# Fitting a nanobody to a DUF6471 domain

How does a protein grip a surface that is part grease and part charge? This site, on a DUF6471 domain-containing protein from Burkholderiales, sets helical leucines beside arginines, acidic residues and loop backbone. A binder must cover the nonpolar parts without robbing polar groups of their partners.

The target: MNWHEQAKQVLRAELVRRGVSVPELAQRLSLLGLEEAPDSLAVKISRGRFQLSFFLQCMSAIGADSVMIGVPRDDHQGEERENTNAPALKAKGNRPASS

The starting nanobody: QVQLQESGGGLVQAGGSLRLSCAASGSTFNILKTGWYRQAPGKEREQVAGISRLGTTKYADSVKGRFTISRDNDTVYLQMNSLKPEDTAVYYCAAVAIDRARGNKLTQYWGQGTQVTVSS

The two are predicted to dock like this:
């Protein structure tokens, strides 16, 4: 449903897999030559509107030579409704991905 | 692992120039940033210049306009012009790199240093 949430989750999963916190990612991006304050970086990641080029820079900074990304399939809305009381994620952000 | 070897130091008259080289070998694709540091007797080691993987440079105020850092593949250079006796120090190359043997932690690697002596 929410492609921005999906992008956020993909980036966060790679950070977790490699044990890199958001403050540490900011430091590594700065070493690469991409200046980003930790708070600004956290917001950018949380919004999920970053460009693929930014994602690739993050992967480079954490040592990810290749990344396997599962693209969500069409949601079969009728087949996953076994628990209608599950909390719904409501993430709203309409800012452009490019800066 | 990354190994760094400095060269190009020596004795030079004030106002002269020297060019230092830092050749990196080993897992050089893991390097995020390379820099030059110097340490004069009785002083703390200080960063002189740095160059990031993306090419961003920075310089200590004391060397701006006189020193230029650059990179060609795995070799980083420091061009030092208008040298002053105050520039006399051991110059070290250092690189910050991803250490895959340590769970992709950052490690800073150092060269052995090269002496620069500027006589008046």
């Amino acid at each position: 449903m929410n492609w921005h949430e999906q992008a956020k989750q993909v980036l966060r999963a790679e950070l977790v897999r490699r044990g890199v916190s958001v403050p540490e990612l900011a430091q590594r991006l700065s070493l690469l030559g991409l200046e980003e304050a930790p708070d600004s970086l956290a917001v950018k990641i949380s919004r999920g509107r970053f460009q693929l080029s930014f994602f690739l820079q993050c992967m480079s900074a954490i040592g990810a030579d290749s990344v396997m990304i599962g693209v969500p399939r069409d949601d079969h809305q009728g087949e996953e409704r076994e628990n209608t009381n599950a909390p719904a994620l409501k993430a709203k952000g309409n800012r452009p991905a490019s800066s | 692992q990354v190994q760094l070897q400095e060269s190009g130091g020596g004795l030079v008259q004030a106002g002269g120039s020297l060019r230092l080289s830092c050749a990196a070998s080993g897992s050089t694709f893991n390097i995020l940033k390379t820099g030059w540091y110097r340490q004069a007797p009785g002083k703390e080691r200080e960063q002189v210049a740095g160059i990031s993987r993306l090419g961003t440079t920075k310089y200590a105020d004391s060397v701006k306009g006189r020193f230029t850092i650059s990179r060609d593949n795995d070799t980083v250079y420091l061009q030092m012009n208008s040298l002053k006796p105050e520039d006399t120090a051991v110059y070290y190359c250092a690189a910050v790199a991803i250490d895959r043997a340590r769970g992709n932690k950052l490690t800073q690697y150092w060269g052995q240093g090269t002496q620069v002596t500027v006589s008046s």

Numbering runs sequentially along each chain, without an antibody scheme. The structures and the effect of every edit are inferred by computer prediction, not measured.

Initially, the binder's CDR1 and CDR2 loops gather around target Leu31, Leu32 and Leu34, while CDR3 reaches target Arg28 and the stretch from Ala61 to Asp65. Each mutant is made from the best design so far and compared with it.

## p.Leu54Thr/p.Asn104Thr

Does this mutant bind the target less or more avidly? Less avidly, the prediction says. Binder Leu54, in CDR2, lies against target Leu32 and Leu34, while Asn104, in CDR3, hydrogen-bonds through its backbone to target Arg28. Threonine offers less nonpolar surface than leucine, but no reliable pose emerges to show which edit matters.

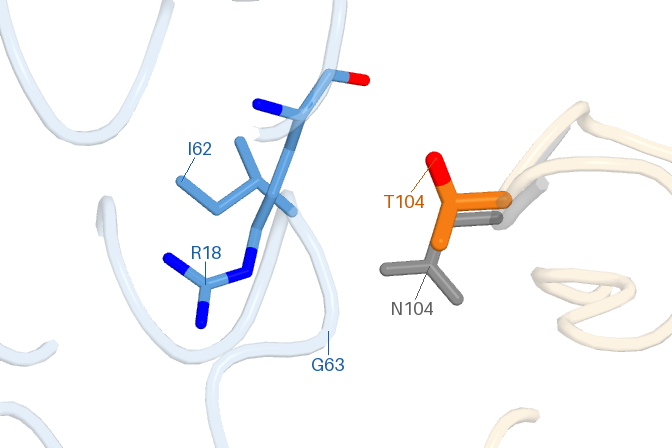
The p.Asn104Thr edit, overlaid on the earlier pose near target Arg18, Ile62 and Gly63, with the old side chain gray, the new one orange and target residues blue. Here and below, any dashes link polar atoms that lie close in one sampled model; the text goes by what most predictions agree on, which may be fewer bonds.

## p.Lys33Leu/p.Leu106Trp

Does this pair gain or lose affinity? It is predicted to lose a great deal. Binder Lys33, in CDR1, rests on target Leu31, and Leu106, in CDR3, on target Arg28. Tryptophan may be too bulky there, though the mutant cannot be placed with confidence and either edit could be responsible.

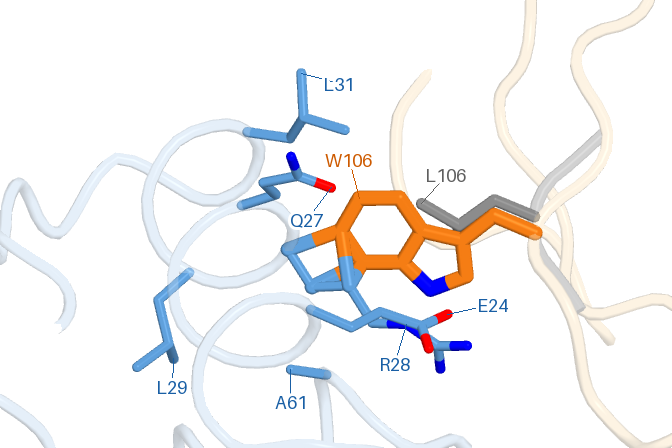
The p.Leu106Trp edit near target Glu24, Arg28 and Leu31.

## p.Ser52Asn/p.Leu54Lys

How would binding shift with these CDR2 edits? It would likely weaken sharply. Binder Ser52 hydrogen-bonds to the backbone of target Leu32, and Leu54 covers that residue's side chain. No dependable pose remains; asparagine may overreach the bond, or lysine may bring unwelcome charge to the leucines.

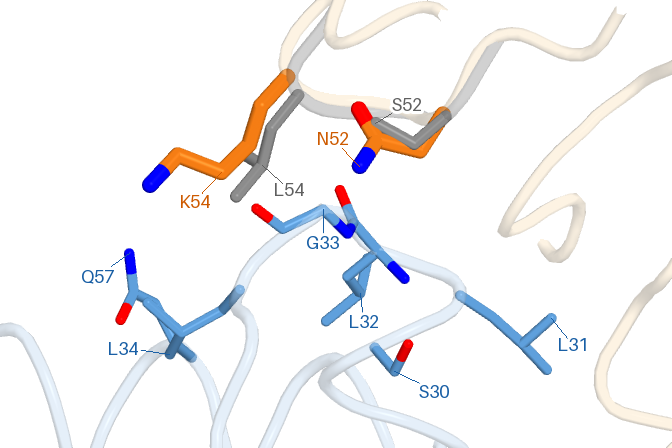
The p.Ser52Asn/p.Leu54Lys edits, overlaid on the earlier pose near target Leu32, Gly33 and Leu34.

## p.Lys105Leu

Is binding less or more avid with leucine at this CDR3 position? Less avid, by prediction. Binder Lys105 only grazes target Arg28, yet replacing it leaves the pose uncertain. So faint a contact does not explain the loss.

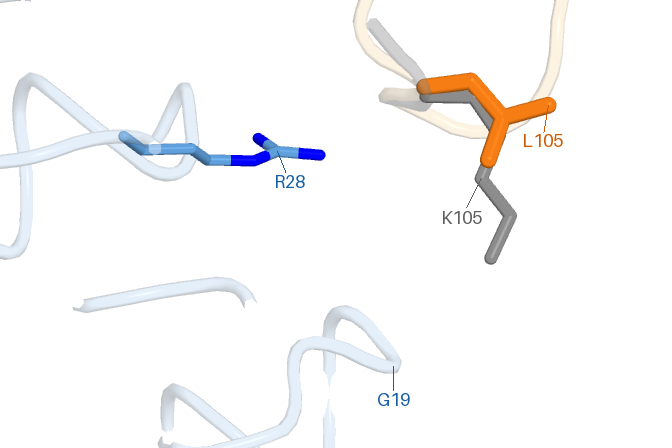
The p.Lys105Leu edit near target Gly19 and Arg28.

## p.Leu32Ile/p.Leu54Pro

Is affinity gained or lost here? The expected loss is large, with no trustworthy pose. Binder Leu32, in CDR1, nestles against target Leu31 and Leu32, and isoleucine moves its branch point. Proline lacks a backbone NH and restricts the loop, which could disturb the main-chain hydrogen bond between binder Leu54 and target Leu32.

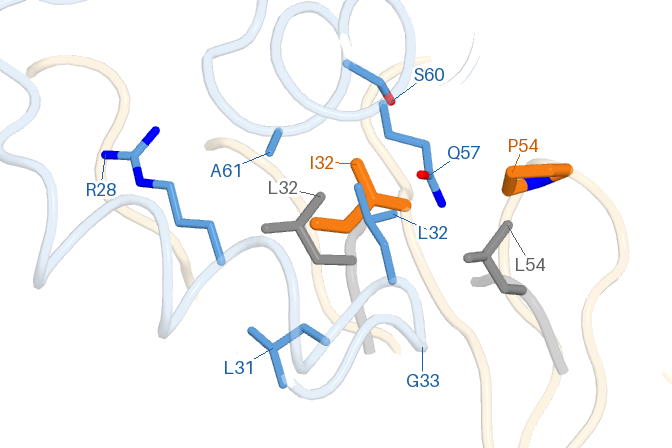
The p.Leu32Ile/p.Leu54Pro edits near target Leu31, Leu32 and Gln57.

## p.Leu54Arg

What would arginine alone at position 54 do to binding? It would probably weaken it greatly. The pose becomes unreliable, and this time a single edit is responsible. The likely reason is that a charged group replaces the binder's nonpolar cover for target Leu32 and Leu34.

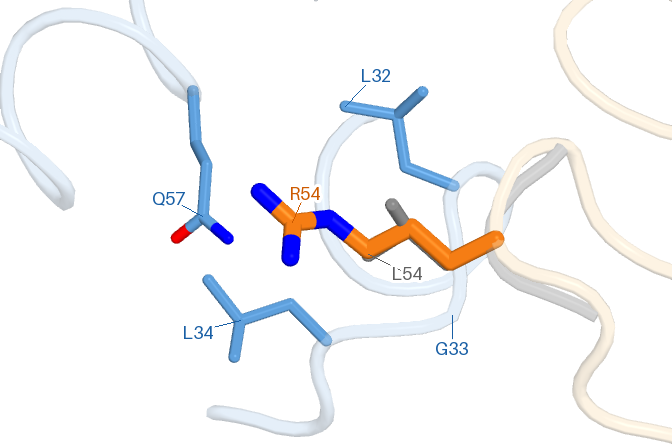
The p.Leu54Arg edit, overlaid on the earlier pose near target Leu32, Leu34 and Gln57.

## p.Lys33Ala/p.Gly103Leu/p.Leu106Phe

Does this mutant hold the target less or more avidly? Far less avidly, in the model. Alanine shortens the binder side chain on target Leu31, leucine replaces a flexible CDR3 glycine that skims target Arg18, and phenylalanine enlarges the residue on target Arg28. Without a credible pose, these effects cannot be separated.

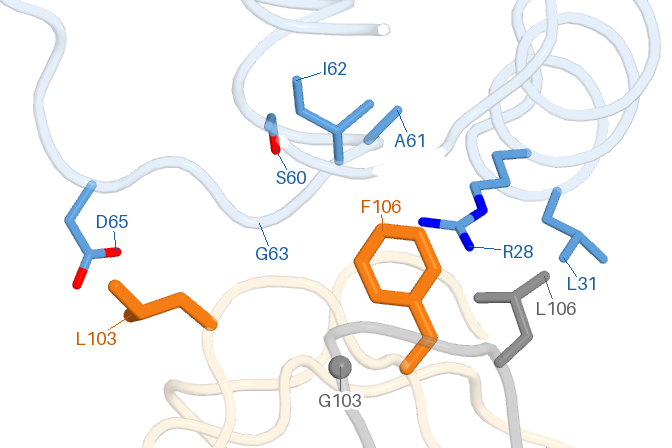
The p.Gly103Leu/p.Leu106Phe edits near target Arg28, Leu31 and Ile62.

## p.Lys33Val

Does valine here gain or lose affinity? It gains predicted affinity, and this mutant becomes the best design so far. Valine only brushes target Leu31, where lysine packed, so the benefit probably comes from resettling elsewhere.

Binder Arg53 gains a hydrogen bond to the backbone of target Ser60, while binder Thr56 bonds to the backbone of target Leu32 and meets target Gly33. In exchange, binder Leu32 leaves target Leu31, and binder Leu54 loses its main-chain bond.

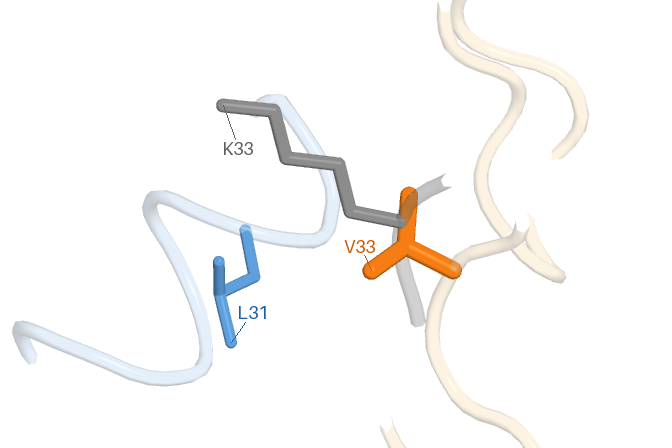
The p.Lys33Val edit beside target Leu31.

## p.Leu54Phe/p.Thr56Tyr

How would binding respond to two aromatic rings in CDR2? It would probably strengthen, and both edits are carried forward. Binder Phe54 keeps target Leu32 and Leu34 and extends to Gln57 and Ser60. Binder Tyr56 gives up threonine's hydrogen bond but lies across target Gly33 and Leu34, while binder Arg53 stops packing on target Leu32.

Broad rings plausibly suit this patch, since glycine leaves its backbone open to a flat partner. The credit belongs to the pair.

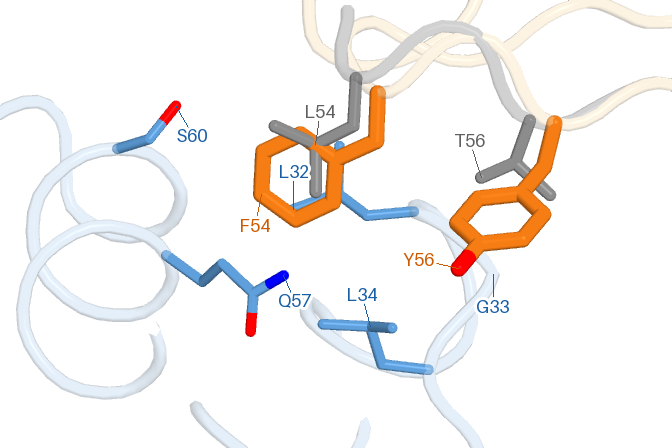
The p.Leu54Phe/p.Thr56Tyr edits against target Leu32, Gly33, Leu34, Gln57 and Ser60.

## p.Lys58Asn

Does removing this CDR2 charge make binding less or more avid? Much less avid, the calculation suggests, and the pose is no longer secure. Binder Lys58 makes no lasting contact with the target, so the contacts offer no explanation.

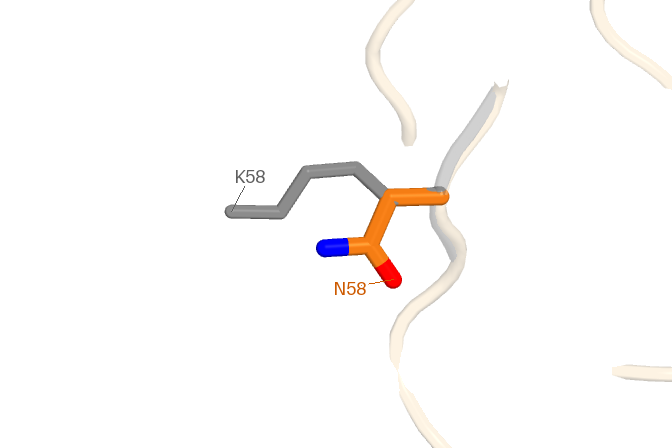
The p.Lys58Asn edit, overlaid on the earlier pose, with no target residue close enough to draw.

## p.Arg53Trp/p.Tyr56Arg/p.Leu106Ile

Do these edits raise or lower affinity? They are predicted to lower it steeply. Binder Arg53 hydrogen-bonds to target Ser60, including its backbone, whereas tryptophan merely skims Ser60 and target Leu32. Binder Arg56 bonds to the backbone of target Gly33 but abandons Leu34, and binder Ile106 stays on target Arg28. The new bond apparently cannot repay what is lost.

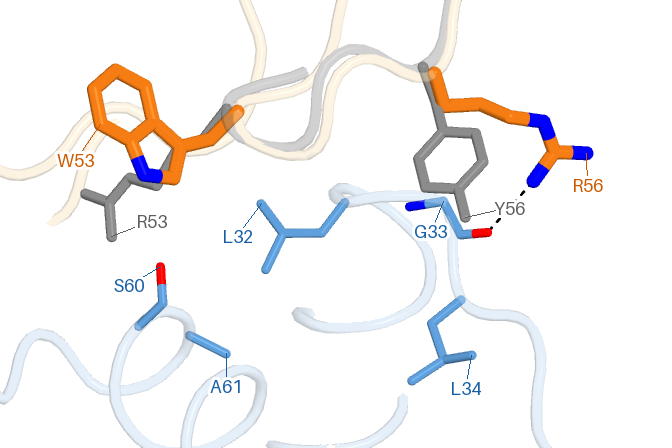
The p.Arg53Trp/p.Tyr56Arg edits near target Gly33, Leu34 and Ser60.

## p.Arg53Tyr/p.Tyr56Gln

Which way would binding move with this pair? It would likely fall a long way, with no convincing pose. The binder gives up both the arginine that bonds to target Ser60 and the ring over target Gly33 and Leu34. Tyrosine and glutamine can form hydrogen bonds, but perhaps have the wrong shapes for these places.

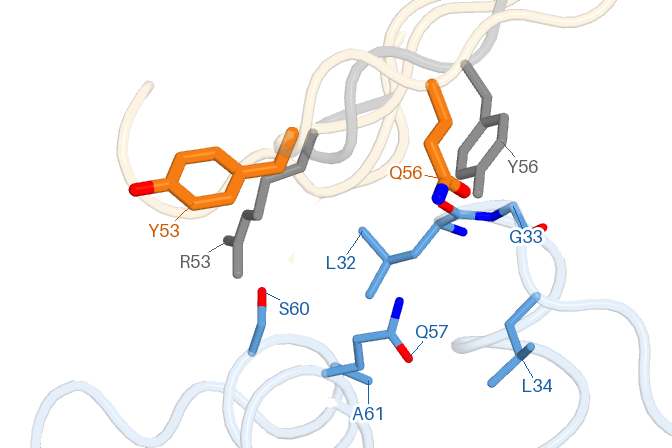
The p.Arg53Tyr/p.Tyr56Gln edits near target Gly33, Leu34 and Ser60.

## p.Ile98Leu

Does swapping isomers in CDR3 give less or more avid binding? Less avid, as modelled. Binder Ile98 sits against target Ile62, whereas leucine only brushes it and its neighbours. Binder Leu32 also loses its packing on target Arg28, and binder Asn104 its hydrogen bond to the backbone of target Arg18. Shape seems to matter beyond greasiness.

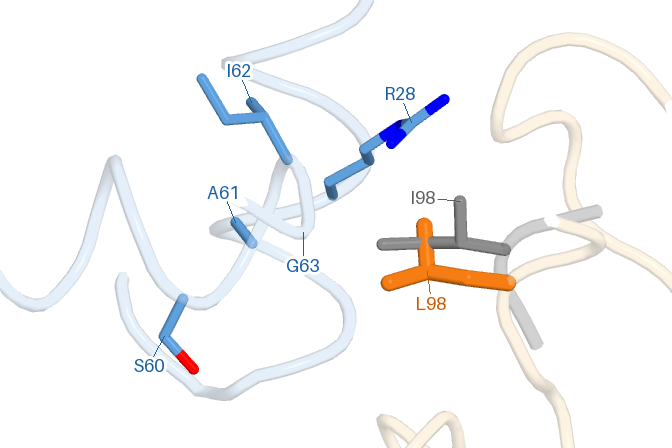
The p.Ile98Leu edit near target Arg28, Ala61, Ile62 and Gly63.

## p.Phe29Ser/p.Val33Lys/p.Lys58Asn

Does this combination gain or lose affinity? It is predicted to gain, and all three edits pass into the best design so far. The restored binder Lys33 packs on target Leu31, presumably through its hydrocarbon stem. Binder Val96 joins it, as does binder Leu32, which leaves target Arg28.

Binder Phe29, in CDR1, only grazed target Asp65, and neither Ser29 nor Asn58 holds a steady contact. Fuller cover of target Leu31 may explain the gain. Yet valine earlier outdid lysine, and Asn58 alone fared badly, so these edits evidently depend on their context.

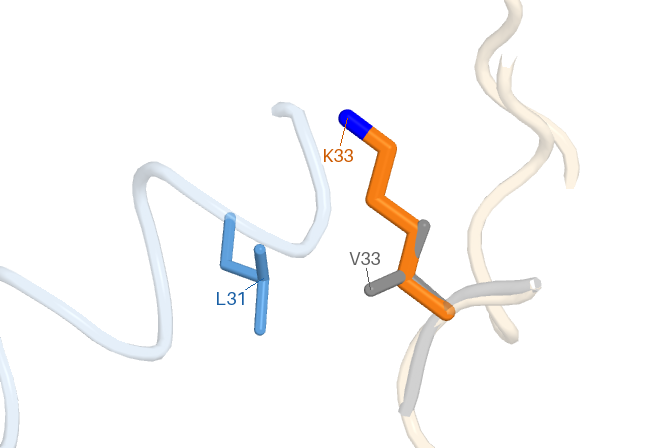
The p.Val33Lys edit beside target Leu31.

## p.Ser52Phe/p.Tyr56Leu/p.Asn104Ser

How would binding change with these three edits? It would probably weaken severely. Phenylalanine removes the binder hydroxyl near the backbone of target Leu32, leucine replaces the ring over target Gly33, and serine shortens a residue bonded to target Arg18 and Arg28. The pose is too uncertain to tell which costs most.

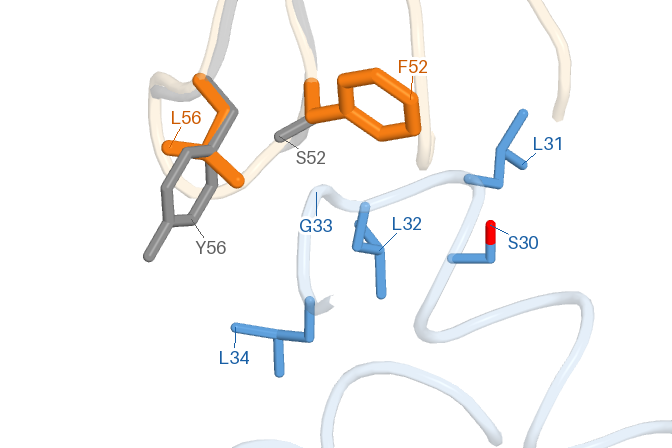
The p.Ser52Phe/p.Tyr56Leu edits, overlaid on the earlier pose near target Leu31, Leu32, Gly33 and Leu34.

## p.Phe54Leu/p.Tyr56Ile

Do aliphatic side chains here bind less or more avidly than rings? Less avidly, the prediction indicates. Binder Leu54 keeps target Leu32, Leu34 and Gln57 but falls short of Ser60. Binder Ile56 still covers target Gly33 and Leu34, and binder Arg53 regains target Leu32. With so much retained, the rings' advantage may lie in their breadth.

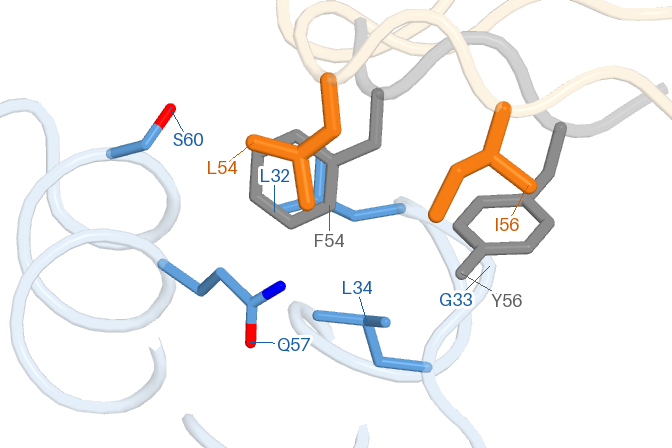
The p.Phe54Leu/p.Tyr56Ile edits against target Leu32, Gly33, Leu34, Gln57 and Ser60.

## p.Lys33Trp/p.Arg53Ser/p.Ile98Met

Does affinity rise or fall for this mutant? The computed affinity falls heavily. Binder Trp33 still meets target Leu31, and Met98 reaches target Ile62 and Gly63. However, binder Ser53 no longer bonds to target Ser60, and binder Asn104 loses target Arg18. The missing hydrogen bonds are a plausible cause.

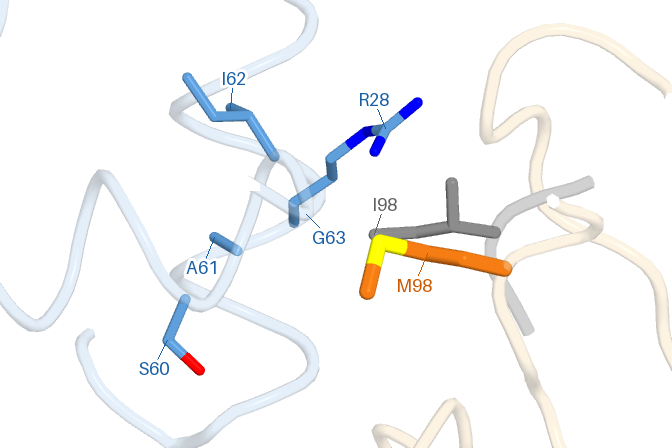
The p.Ile98Met edit near target Ala61, Ile62 and Gly63.

## p.Leu32Gln/p.Phe54Asn/p.Arg100Gln

What would three amides do to binding? They would likely weaken it drastically, leaving no reliable pose. Binder positions 32 and 54 turn polar where they face the target's leucines. In CDR3, glutamine cannot reproduce the salt bridge from Arg100 to target Asp65. Any of these could hurt.

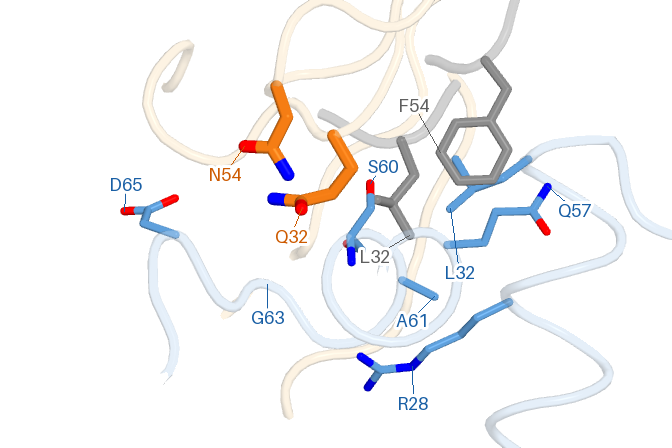
The p.Leu32Gln/p.Phe54Asn edits near target Leu32, Gln57 and Ser60.

## p.Leu32Met/p.Phe54Val/p.Leu106Ile

Is binding less or more avid after these nonpolar swaps? Far less avid, by prediction. Binder Met32 adds target Arg28 and Ala61 to its leucine contacts, and Ile106 stays on Arg28. But binder Val54 holds only target Leu32, and binder Lys33 and Val96 come off target Leu31. Methionine's extra reach apparently cannot offset the packing lost elsewhere.

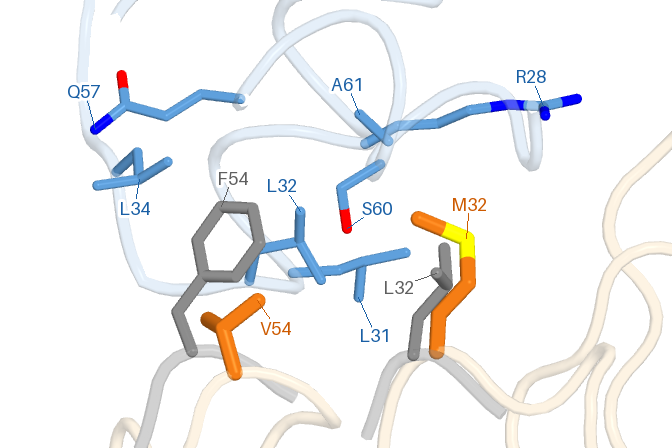
The p.Leu32Met/p.Phe54Val edits near target Leu31, Leu32, Leu34 and Ala61.

## What this target wants

The overall best design carries p.Phe29Ser/p.Leu54Phe/p.Thr56Tyr/p.Lys58Asn, with position 33 back at lysine. Its interface is modelled with confidence, and it is predicted to bind far better than the start.

Its sequence: QVQLQESGGGLVQAGGSLRLSCAASGSTSNILKTGWYRQAPGKEREQVAGISRFGYTNYADSVKGRFTISRDNDTVYLQMNSLKPEDTAVYYCAAVAIDRARGNKLTQYWGQGTQVTVSS

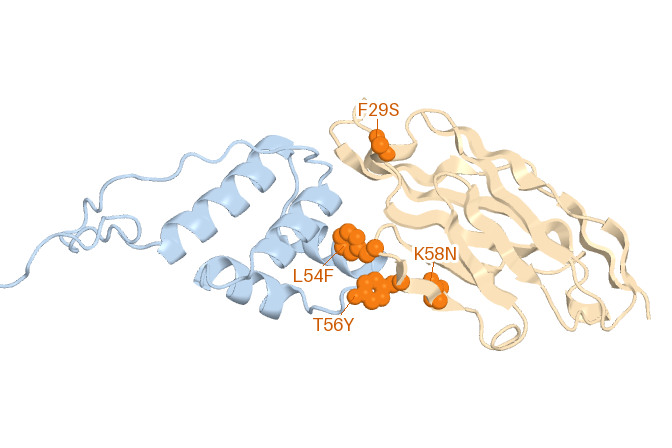
The final complex, with the target pale blue, the binder pale orange and side chains that differ from the start as orange spheres.

The predictions favor broad nonpolar cover of the target's leucine patch. Binder Phe54 and Tyr56 together span target Leu32, Gly33 and Leu34, with Phe54 reaching Gln57 and Ser60. Binder Leu32, Lys33 and Val96 enclose target Leu31, although valine also serves at position 33 in an earlier background.

Around that patch, the favored designs keep specific polar partners: a small serine at binder position 52 for the backbone of target Leu32, Arg53 for target Ser60, Arg100 for target Gly63 and Asp65, and Asn104 for target Arg18 and Arg28. Binder Ile98 fits target Ile62, and Leu106 rests on target Arg28. Apart from Ile98, these residues change only alongside others, so their individual worth is less certain.

The predictions disfavor arginine at binder position 54, and every mutant with a polar residue, proline or valine there fares worse, as does every mutant lacking Arg53. Even modest-looking edits, such as leucine at 98 or 105, can cost predicted affinity, and an edit's value can change with the rest of the binder.